Client: What is the target?

Consultant: A protein containing a barstar (barnase inhibitor) domain; the sequence may cover just that domain.

Target sequence: MEYSRIKAWVDEWGGRVDYVDYVKRNGDLGVLVAFSRILWPRFVEVGNCVLWDRAYEETNFNLWCDSLSGDARKIEATLNQLRVWQIVESGDAFDDKGAMEFLAACIAKSWKSALRAEFPGRSFDVRIVASEDGPIVTFSVESQ

Client: My starting design is a 77-residue minibinder: GVDMDKIFKILVEGDFSNLNDNEPASEKQLEAFKKVVEEYKKSGFTKEEAIKDLLDLQRYQPISKTKIKKYVSKFWN

Folding the sequences together gives this model.
């Protein structure tokens, strides 16, 4: 299903363009690079945890380790999350919620692949959690 | 500015580790919001600046956007 904001733009151009043209016309290279890094992120191993590199800050990590009694899976699930509203605000278009869910699904699929590529000997639980603020994507190592 | 190490400690003590943001705020979470509001007020922040700063902390502190707006506003008075 085509997102209404892209469809409206395509219709304005008489339908001779598509979403690739939308990106060319309306895109920003910095945004495209940053979002690509969200889709294919860097990971770090700290203690018994695998963390999204942007989620790691030593003081905060140590506070969470103490708070969660060193439970690596709980620490991972807490720190590795991306709340989709953190990268884009929903407007008032009727299908903005569906677009946010589509973004979360794409991120989750990409993270699953990225984790498999970097840690082929491990299994990860990459999941989307519904929340009052929209979808959350997170991951943790699966129980062994 | 505000003492970020103190803010981080207060928020972790609030135990926001549960991803289910649809549940009501716990007693620990409510107390954390009260303490955080106090720290931002001491530091000369407006309510709006404190909310914005807390929303920017989502990188390290998994707190509901809705709860931040609600309880910072509630306890600011």
């Amino acid at each position: 299903m085509e997102y209404s904001r892209i469809k409206a733009w395509v219709d304005e151009w008489g339908g001779r363009v598509d979403y690739v043209d939308y990106v060319k016309r309306n895109g920003d290279l910095g945004v495209l690079v940053a979002f690509s890094r969200i889709l294919w992120p860097r990971f770090v191993e700290v203690g018994n945890c695998v963390l999204w590199d942007r989620a790691y800050e030593e003081t905060n990590f140590n506070l969470w380790c103490d708070s969660l009694s060193g439970d690596a899976r709980k620490i991972e699930a807490t720190l590795n999350q991306l709340r989709v509203w953190q990268i884009v605000e929903s407007g008032d278009a009727f299908d903005d919620k569906g677009a946010m869910e589509f973004l979360a699904a794409c991120i989750a699929k990409s993270w699953k692949s990225a984790l498999r590529a970097e840690f082929p000997g491990r299994s990860f639980d990459v999941r989307i959690v519904a929340s009052e603020d929209g979808p959350i994507v997170t991951f943790s190592v699966e129980s062994q | 500015g505000v003492d970020m190490d103190k803010i981080f400690k207060i928020l972790v003590e609030g135990d926001f580790s549960n991803l289910n943001d649809n549940e009501p705020a716990s007693e620990k979470q409510l107390e954390a919001f009260k303490k955080v509001v106090e720290e931002y007020k001491k530091s000369g922040f407006t309510k709006e600046e404190a909310i914005k700063d807390l929303l920017d902390l989502q990188r390290y502190q998994p707190i509901s956007k809705t709860k931040i707006k609600k309880y910072v506003s509630k306890f600011w008075n």

Where does it sit?

Consultant: Across a target face that includes helical Trp64 and Trp85, Arg83 on a strand, and an acidic loop bearing Glu132 and Asp133. Every structure and binding effect here is a computed prediction, not a measurement. Each mutant is compared with the parent, the best design so far.

Client: What do the binder edits Asn22Asp/Arg59Asp/Ser64Arg do?

Consultant: They give a predicted loss. In helix 3, Asp59 trades a hydrogen bond to the backbone of target Arg54 for a salt bridge with that residue. But loop residue Asp22 puts negative charge beside target Glu132, and Arg64 lacks serine's hydrogen bonds to target Glu132 and Asp133. Binder Asp21 also loses its salt bridge to target Arg83. These costs may outweigh the new pairing.

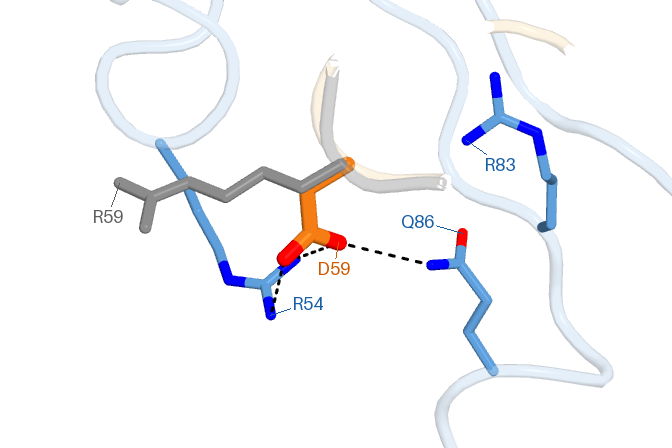
Arg59Asp near target Arg54, Arg83 and Gln86, with the old side chain gray, the new one orange and target residues blue. Dashes in these pictures mark polar contacts in a single prediction; the description keeps to bonds found in a majority of the models.

Client: And Leu19Tyr/Gln58Ser?

Consultant: Predicted affinity increases, and this mutant becomes the parent. Loop residue 19 exchanges packing on target Val129 for a hydrogen bond to target Arg127. In helix 3, Ser58 still touches target Trp85 and now hydrogen-bonds to target Gln86, where glutamine only packed. Either new polar pairing could be responsible.

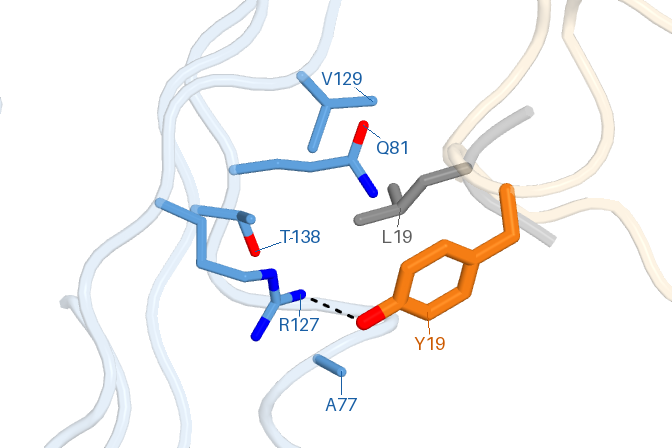
Leu19Tyr with target Ala77, Gln81, Arg127, Val129 and Thr138.

Client: How about Val12Tyr/Pro62Asp?

Consultant: A large predicted loss, with no reliable placement of the binder. In the parent, Val12 in helix 1 rests against target Leu63 and Trp64, and loop residue Pro62 against target Thr78. Tyrosine may be too bulky, or aspartate may leave the loop too flexible.

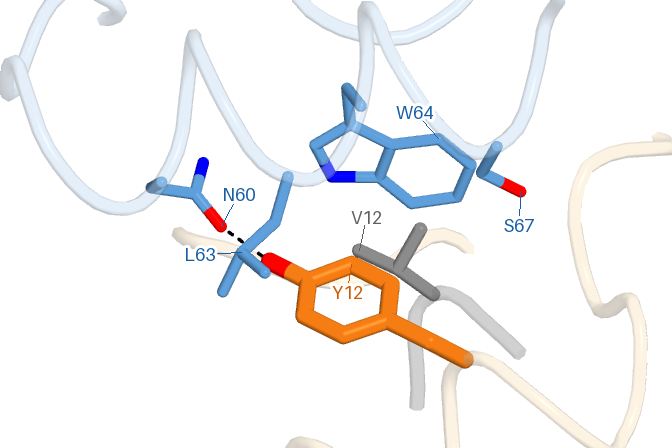
Val12Tyr with target Asn60, Leu63, Trp64 and Ser67.

Client: What about Tyr19Arg/Arg59Asn/Pro62Ser?

Consultant: It underperforms in silico. Arg19 loses the bond to target Arg127, plausibly through charge repulsion. Asn59 hydrogen-bonds to target Arg54 and Gln86, and Ser62 to target Gln81, but the old packing on target Arg54 and Thr78 disappears. The added hydrogen bonds apparently do not compensate.

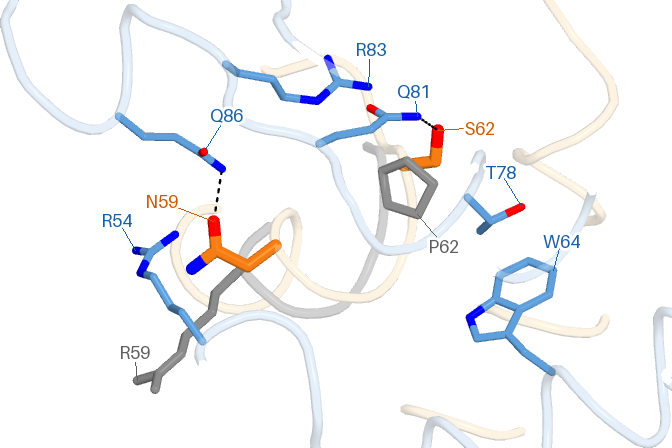
Arg59Asn/Pro62Ser with target Arg54, Trp64, Thr78, Gln81, Arg83 and Gln86.

Client: Phe8Lys/Val12Ile, both in helix 1?

Consultant: That is a poorer predicted binder. Ile12 keeps valine's contacts with target Leu63 and Trp64. Lys8 forms a salt bridge with target Glu57, replacing the ring's packing on target Glu57 and Asn60. An exposed ion pair competes with water and may be worth less than that packing.

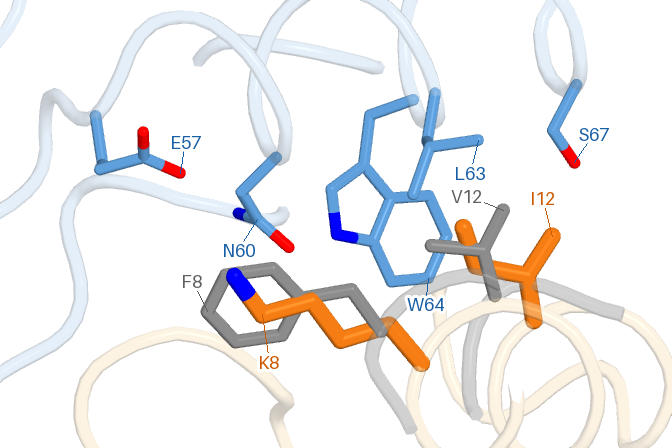
Val12Ile/Phe8Lys with target Glu57, Asn60, Leu63, Trp64 and Ser67.

Client: How does Tyr19His/Lys65Glu fare?

Consultant: Predicted affinity decreases sharply. His19 leaves target Arg127 for hydrogen bonds to target Ala77 and Gln81. In helix 4, Glu65 hydrogen-bonds to target Trp85 and Gln86, but reverses the charge near target Asp133, a likely cost. Binder Leu55 and Ser58 come off target Trp85, and the Asp21 salt bridge breaks.

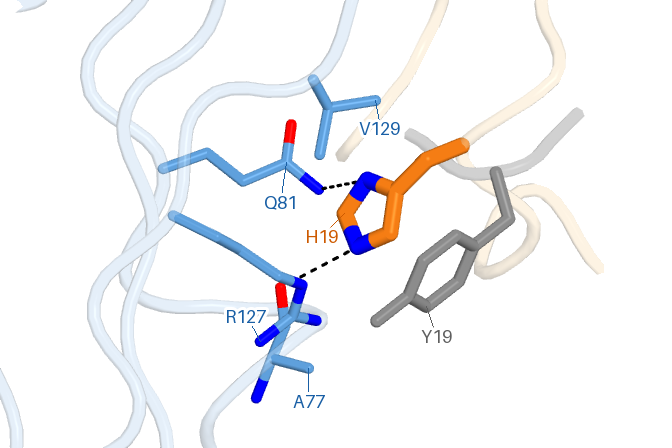
Tyr19His with target Ala77, Gln81, Arg127 and Val129.

Client: And the loop edits Phe16Tyr/Tyr19Met/Ile63Glu?

Consultant: They are computed to be strongly unfavorable. Met19 packs against target Gln81 and Val129 but drops the bond to target Arg127. Tyr16 loses a glancing contact with target Trp64, while Glu63 bonds to target Arg83 through its own backbone, without a salt bridge. Binder Ser58 and Gln61 also shed hydrogen bonds, suggesting a wider disturbance.

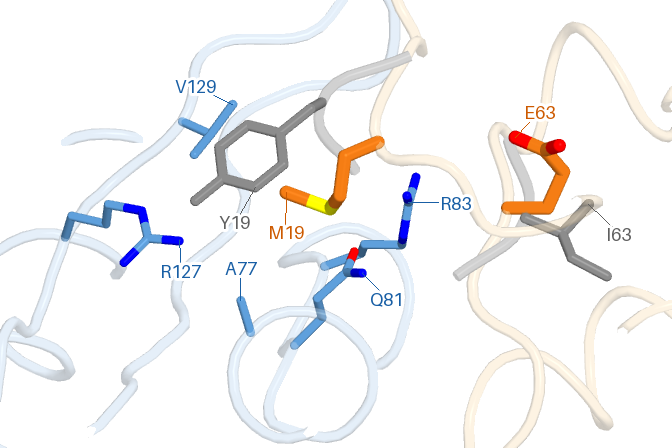
Tyr19Met/Ile63Glu with target Ala77, Gln81, Arg83, Arg127 and Val129.

Client: What happens with Asn22Pro/Ser58Gln?

Consultant: The mutant is a much poorer predicted binder. Asn22 touches target Ser131 and hydrogen-bonds to the backbone of target Glu132; proline does neither, and neighboring Asp21 loses its salt bridge. Gln58 gives up the bonds to target Gln86 and engages target Arg83. Glutamine is the starting residue, so proline distorting the loop is a reasonable suspect.

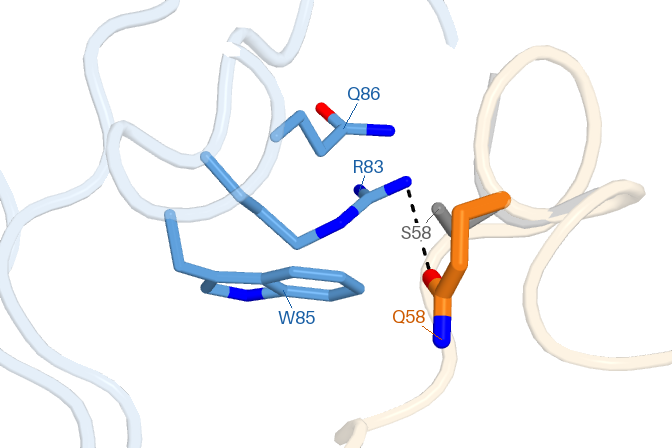
Ser58Gln with target Arg83, Trp85 and Gln86.

Client: Phe16Leu/Leu55Arg/Arg59Asp?

Consultant: It underperforms badly in silico, and no dependable pose emerges. In the parent, helix 3 lays Leu55 on target Trp85 and Arg59 on target Arg54, while Phe16 only grazes target Trp64. Replacing leucine's hydrophobic contact with a charge could be costly, though any of the edits might contribute.

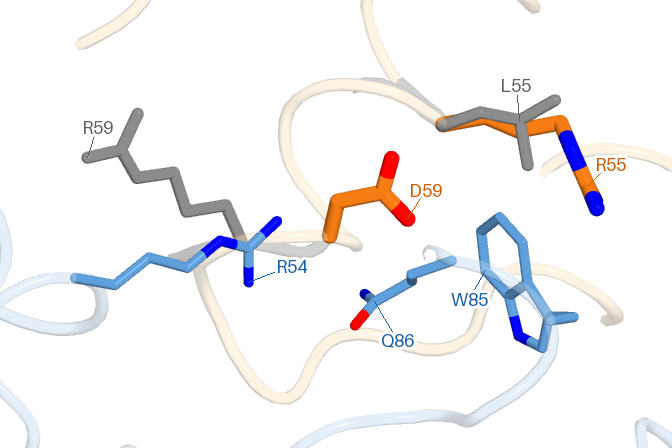
Arg59Asp/Leu55Arg overlaid on the parent's pose, with target Arg54, Trp85 and Gln86.

Client: What about Tyr19Gln/Val37Ser?

Consultant: A predicted gain, so both edits pass into the new parent. Gln19 merely brushes target Arg127, and position 37 in helix 2 has no lasting target contact before or after. Binder Phe8 picks up target Thr59, and binder Asn18 picks up target Thr138. The edited residues' own contacts do not explain the result.

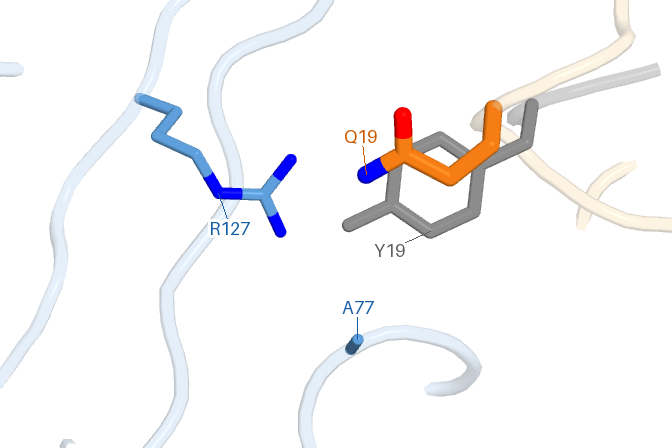
Tyr19Gln with target Ala77 and Arg127.

Client: And Asn18Tyr/Ser64Asp?

Consultant: Predicted affinity decreases steeply, and the binder's position becomes uncertain. In the parent, loop residue Asn18 hydrogen-bonds to target Arg83 and the backbone of target Ala77, and Ser64 to target Glu132 and Asp133. Tyrosine probably cannot reproduce the amide's bonds, and aspartate would face like charges.

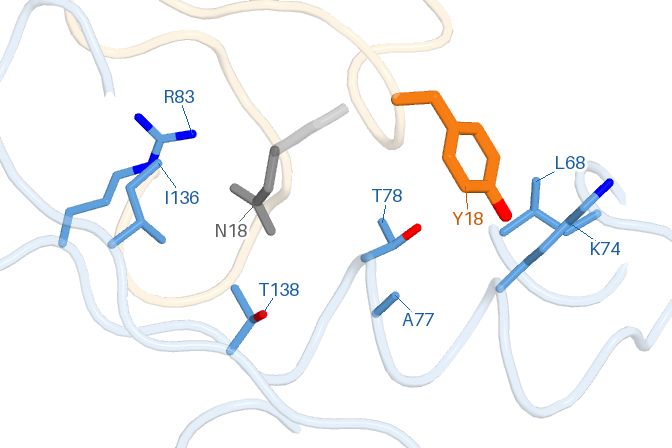
Asn18Tyr overlaid on the parent's pose, with target Leu68, Lys74, Ala77, Thr78, Arg83, Ile136 and Thr138.

Client: How about Gln19Leu/Val36Ala/Lys69Ile?

Consultant: The combination is computed to be unfavorable. Leu19 only skims target Arg83, Val129 and Thr138, and binder Asn18 loses its hold on target Ala77 and Gln81, which may be the cost. Positions 36 and 69, in helices 2 and 4, stay clear of the target, so any effect there is presumably indirect.

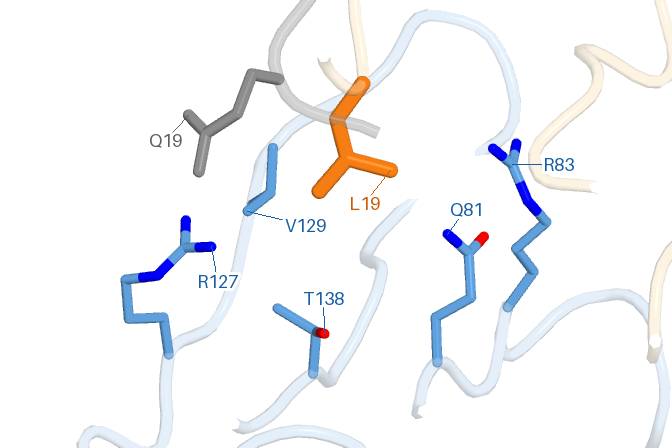
Gln19Leu with target Gln81, Arg83, Arg127, Val129 and Thr138.

Client: Phe16Tyr/Arg59Glu?

Consultant: A large predicted loss, without a trustworthy pose. Glutamate looks like a natural partner for target Arg54, yet Arg59 packs on that residue and bonds to its backbone despite their shared charge. Losing that fit may matter, though Phe16Tyr, at the interface's edge, also appears in an earlier large loss.

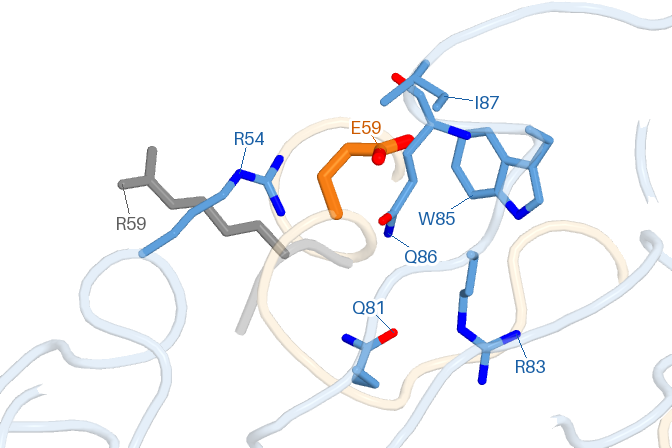
Arg59Glu overlaid on the parent's pose, with target Arg54, Gln81, Arg83, Trp85, Gln86 and Ile87.

Client: What does Phe8Thr/Asn18Tyr do?

Consultant: It is a far poorer predicted binder. The smaller Thr8 touches target Asn60 and Leu63 but leaves target Glu57 and Thr59. Tyr18 packs on target Ala77, Val129 and Thr138 and bonds to target Arg127, forfeiting asparagine's hydrogen bonds to target Ala77 and Arg83. Those particular bonds seem hard to replace.

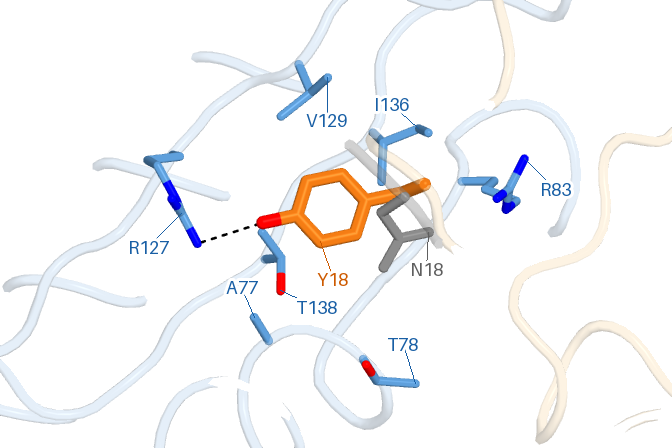
Asn18Tyr with target Ala77, Thr78, Arg83, Arg127, Val129, Ile136 and Thr138.

Client: And Phe8Thr/Tyr60Leu?

Consultant: Predicted affinity decreases. In helix 3, Leu60 preserves tyrosine's packing on target Ala55 and Glu57 and its backbone bond to target Asn60. Thr8 shifts as before, making the missing phenylalanine ring the likelier cause. The milder loss also suggests that Asn18Tyr adds a cost in the previous mutant.

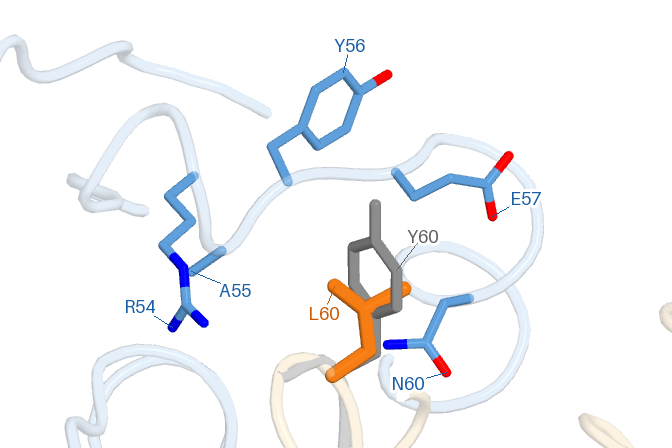
Tyr60Leu with target Arg54, Ala55, Tyr56, Glu57 and Asn60.

Client: What about Gln19Tyr/Thr66Val/Lys69Tyr?

Consultant: This mutant outperforms in silico and takes over as the parent. Where glutamine hardly touches, Tyr19 packs on target Ala77 and Val129 and hydrogen-bonds to target Thr138. In helix 4, Val66 gives up threonine's side-chain bond to target Asp133 but keeps the backbone bond and the packing on target Glu132. Tyr69 stays off the target. The ring's new fit at 19 is a plausible explanation, though it is not isolated.

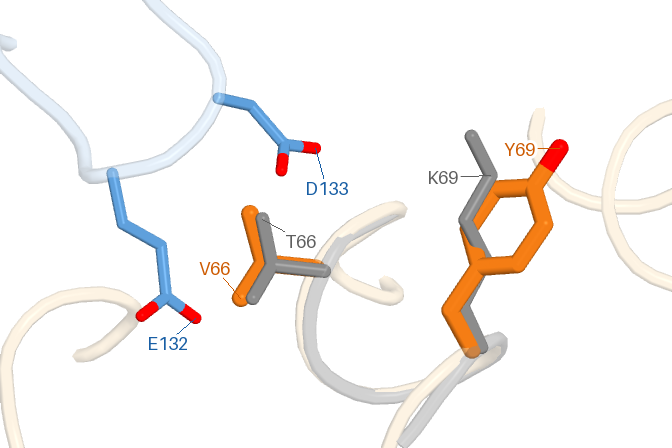
Thr66Val/Lys69Tyr with target Glu132 and Asp133.

Client: And Asn18Leu/Tyr19Pro?

Consultant: It is computed to be highly unfavorable. Leu18 packs against target Gln81, Ile136 and Thr138, but cannot make asparagine's hydrogen bonds to target Ala77, Thr78 and Arg83. Pro19 loses all of tyrosine's contacts and may also bend the loop.

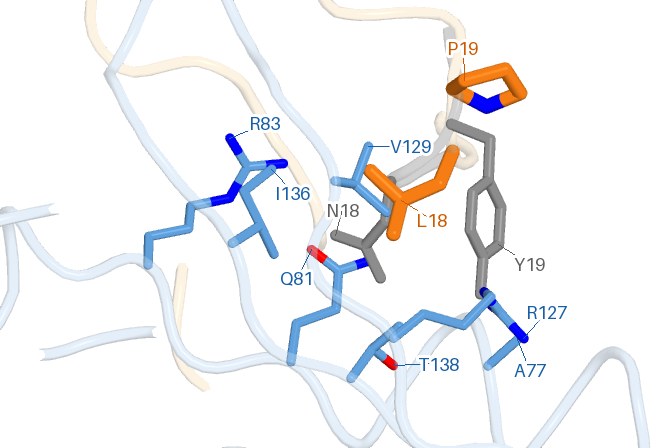
Asn18Leu/Tyr19Pro with target Ala77, Gln81, Arg83, Arg127, Val129, Ile136 and Thr138.

Client: Which design is best overall?

Consultant: The current parent, carrying Leu19Tyr/Val37Ser/Gln58Ser/Thr66Val/Lys69Tyr. It is a much better predicted binder than the start, with a confidently modelled interface.

Its sequence: GVDMDKIFKILVEGDFSNYNDNEPASEKQLEAFKKVSEEYKKSGFTKEEAIKDLLDLSRYQPISKVKIYKYVSKFWN

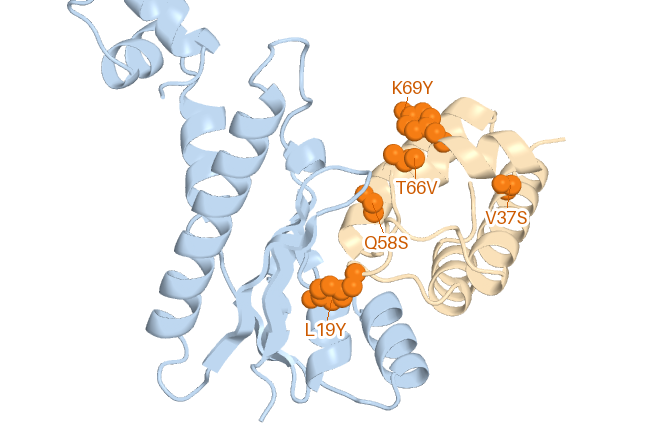
The final complex, with the target pale blue, the binder pale orange and side chains that differ from the start as orange spheres.

Client: So what does this target want from a binder?

Consultant: Edits always come in groups, so single-position preferences are inferences. The predictions favor hydrophobic packing from binder Phe8 on target Glu57 and Asn60, Val12 on target Leu63 and Trp64, Pro62 on target Trp64 and Thr78, and Leu55 on target Trp85.

They favor a polar loop along the target's strands: binder Asn18 for its hydrogen bonds, tyrosine at 19 for packing plus a hydroxyl, Asp21 opposite target Arg83, and Asn22 against the target backbone. In helix 3, they favor a small hydroxyl at 58 facing target Gln86, and Arg59 lying along target Arg54. Target Glu89, Glu132 and Asp133 suit binder Ser64, Lys65 and Lys67, while valine serves at 66.

The predictions disfavor acidic residues at binder positions 22, 59, 64 and 65, proline at 19 or 22, tyrosine or leucine at 18, and giving up the ring at 8. A new salt bridge is no assurance of a predicted gain when existing packing or hydrogen bonds are lost.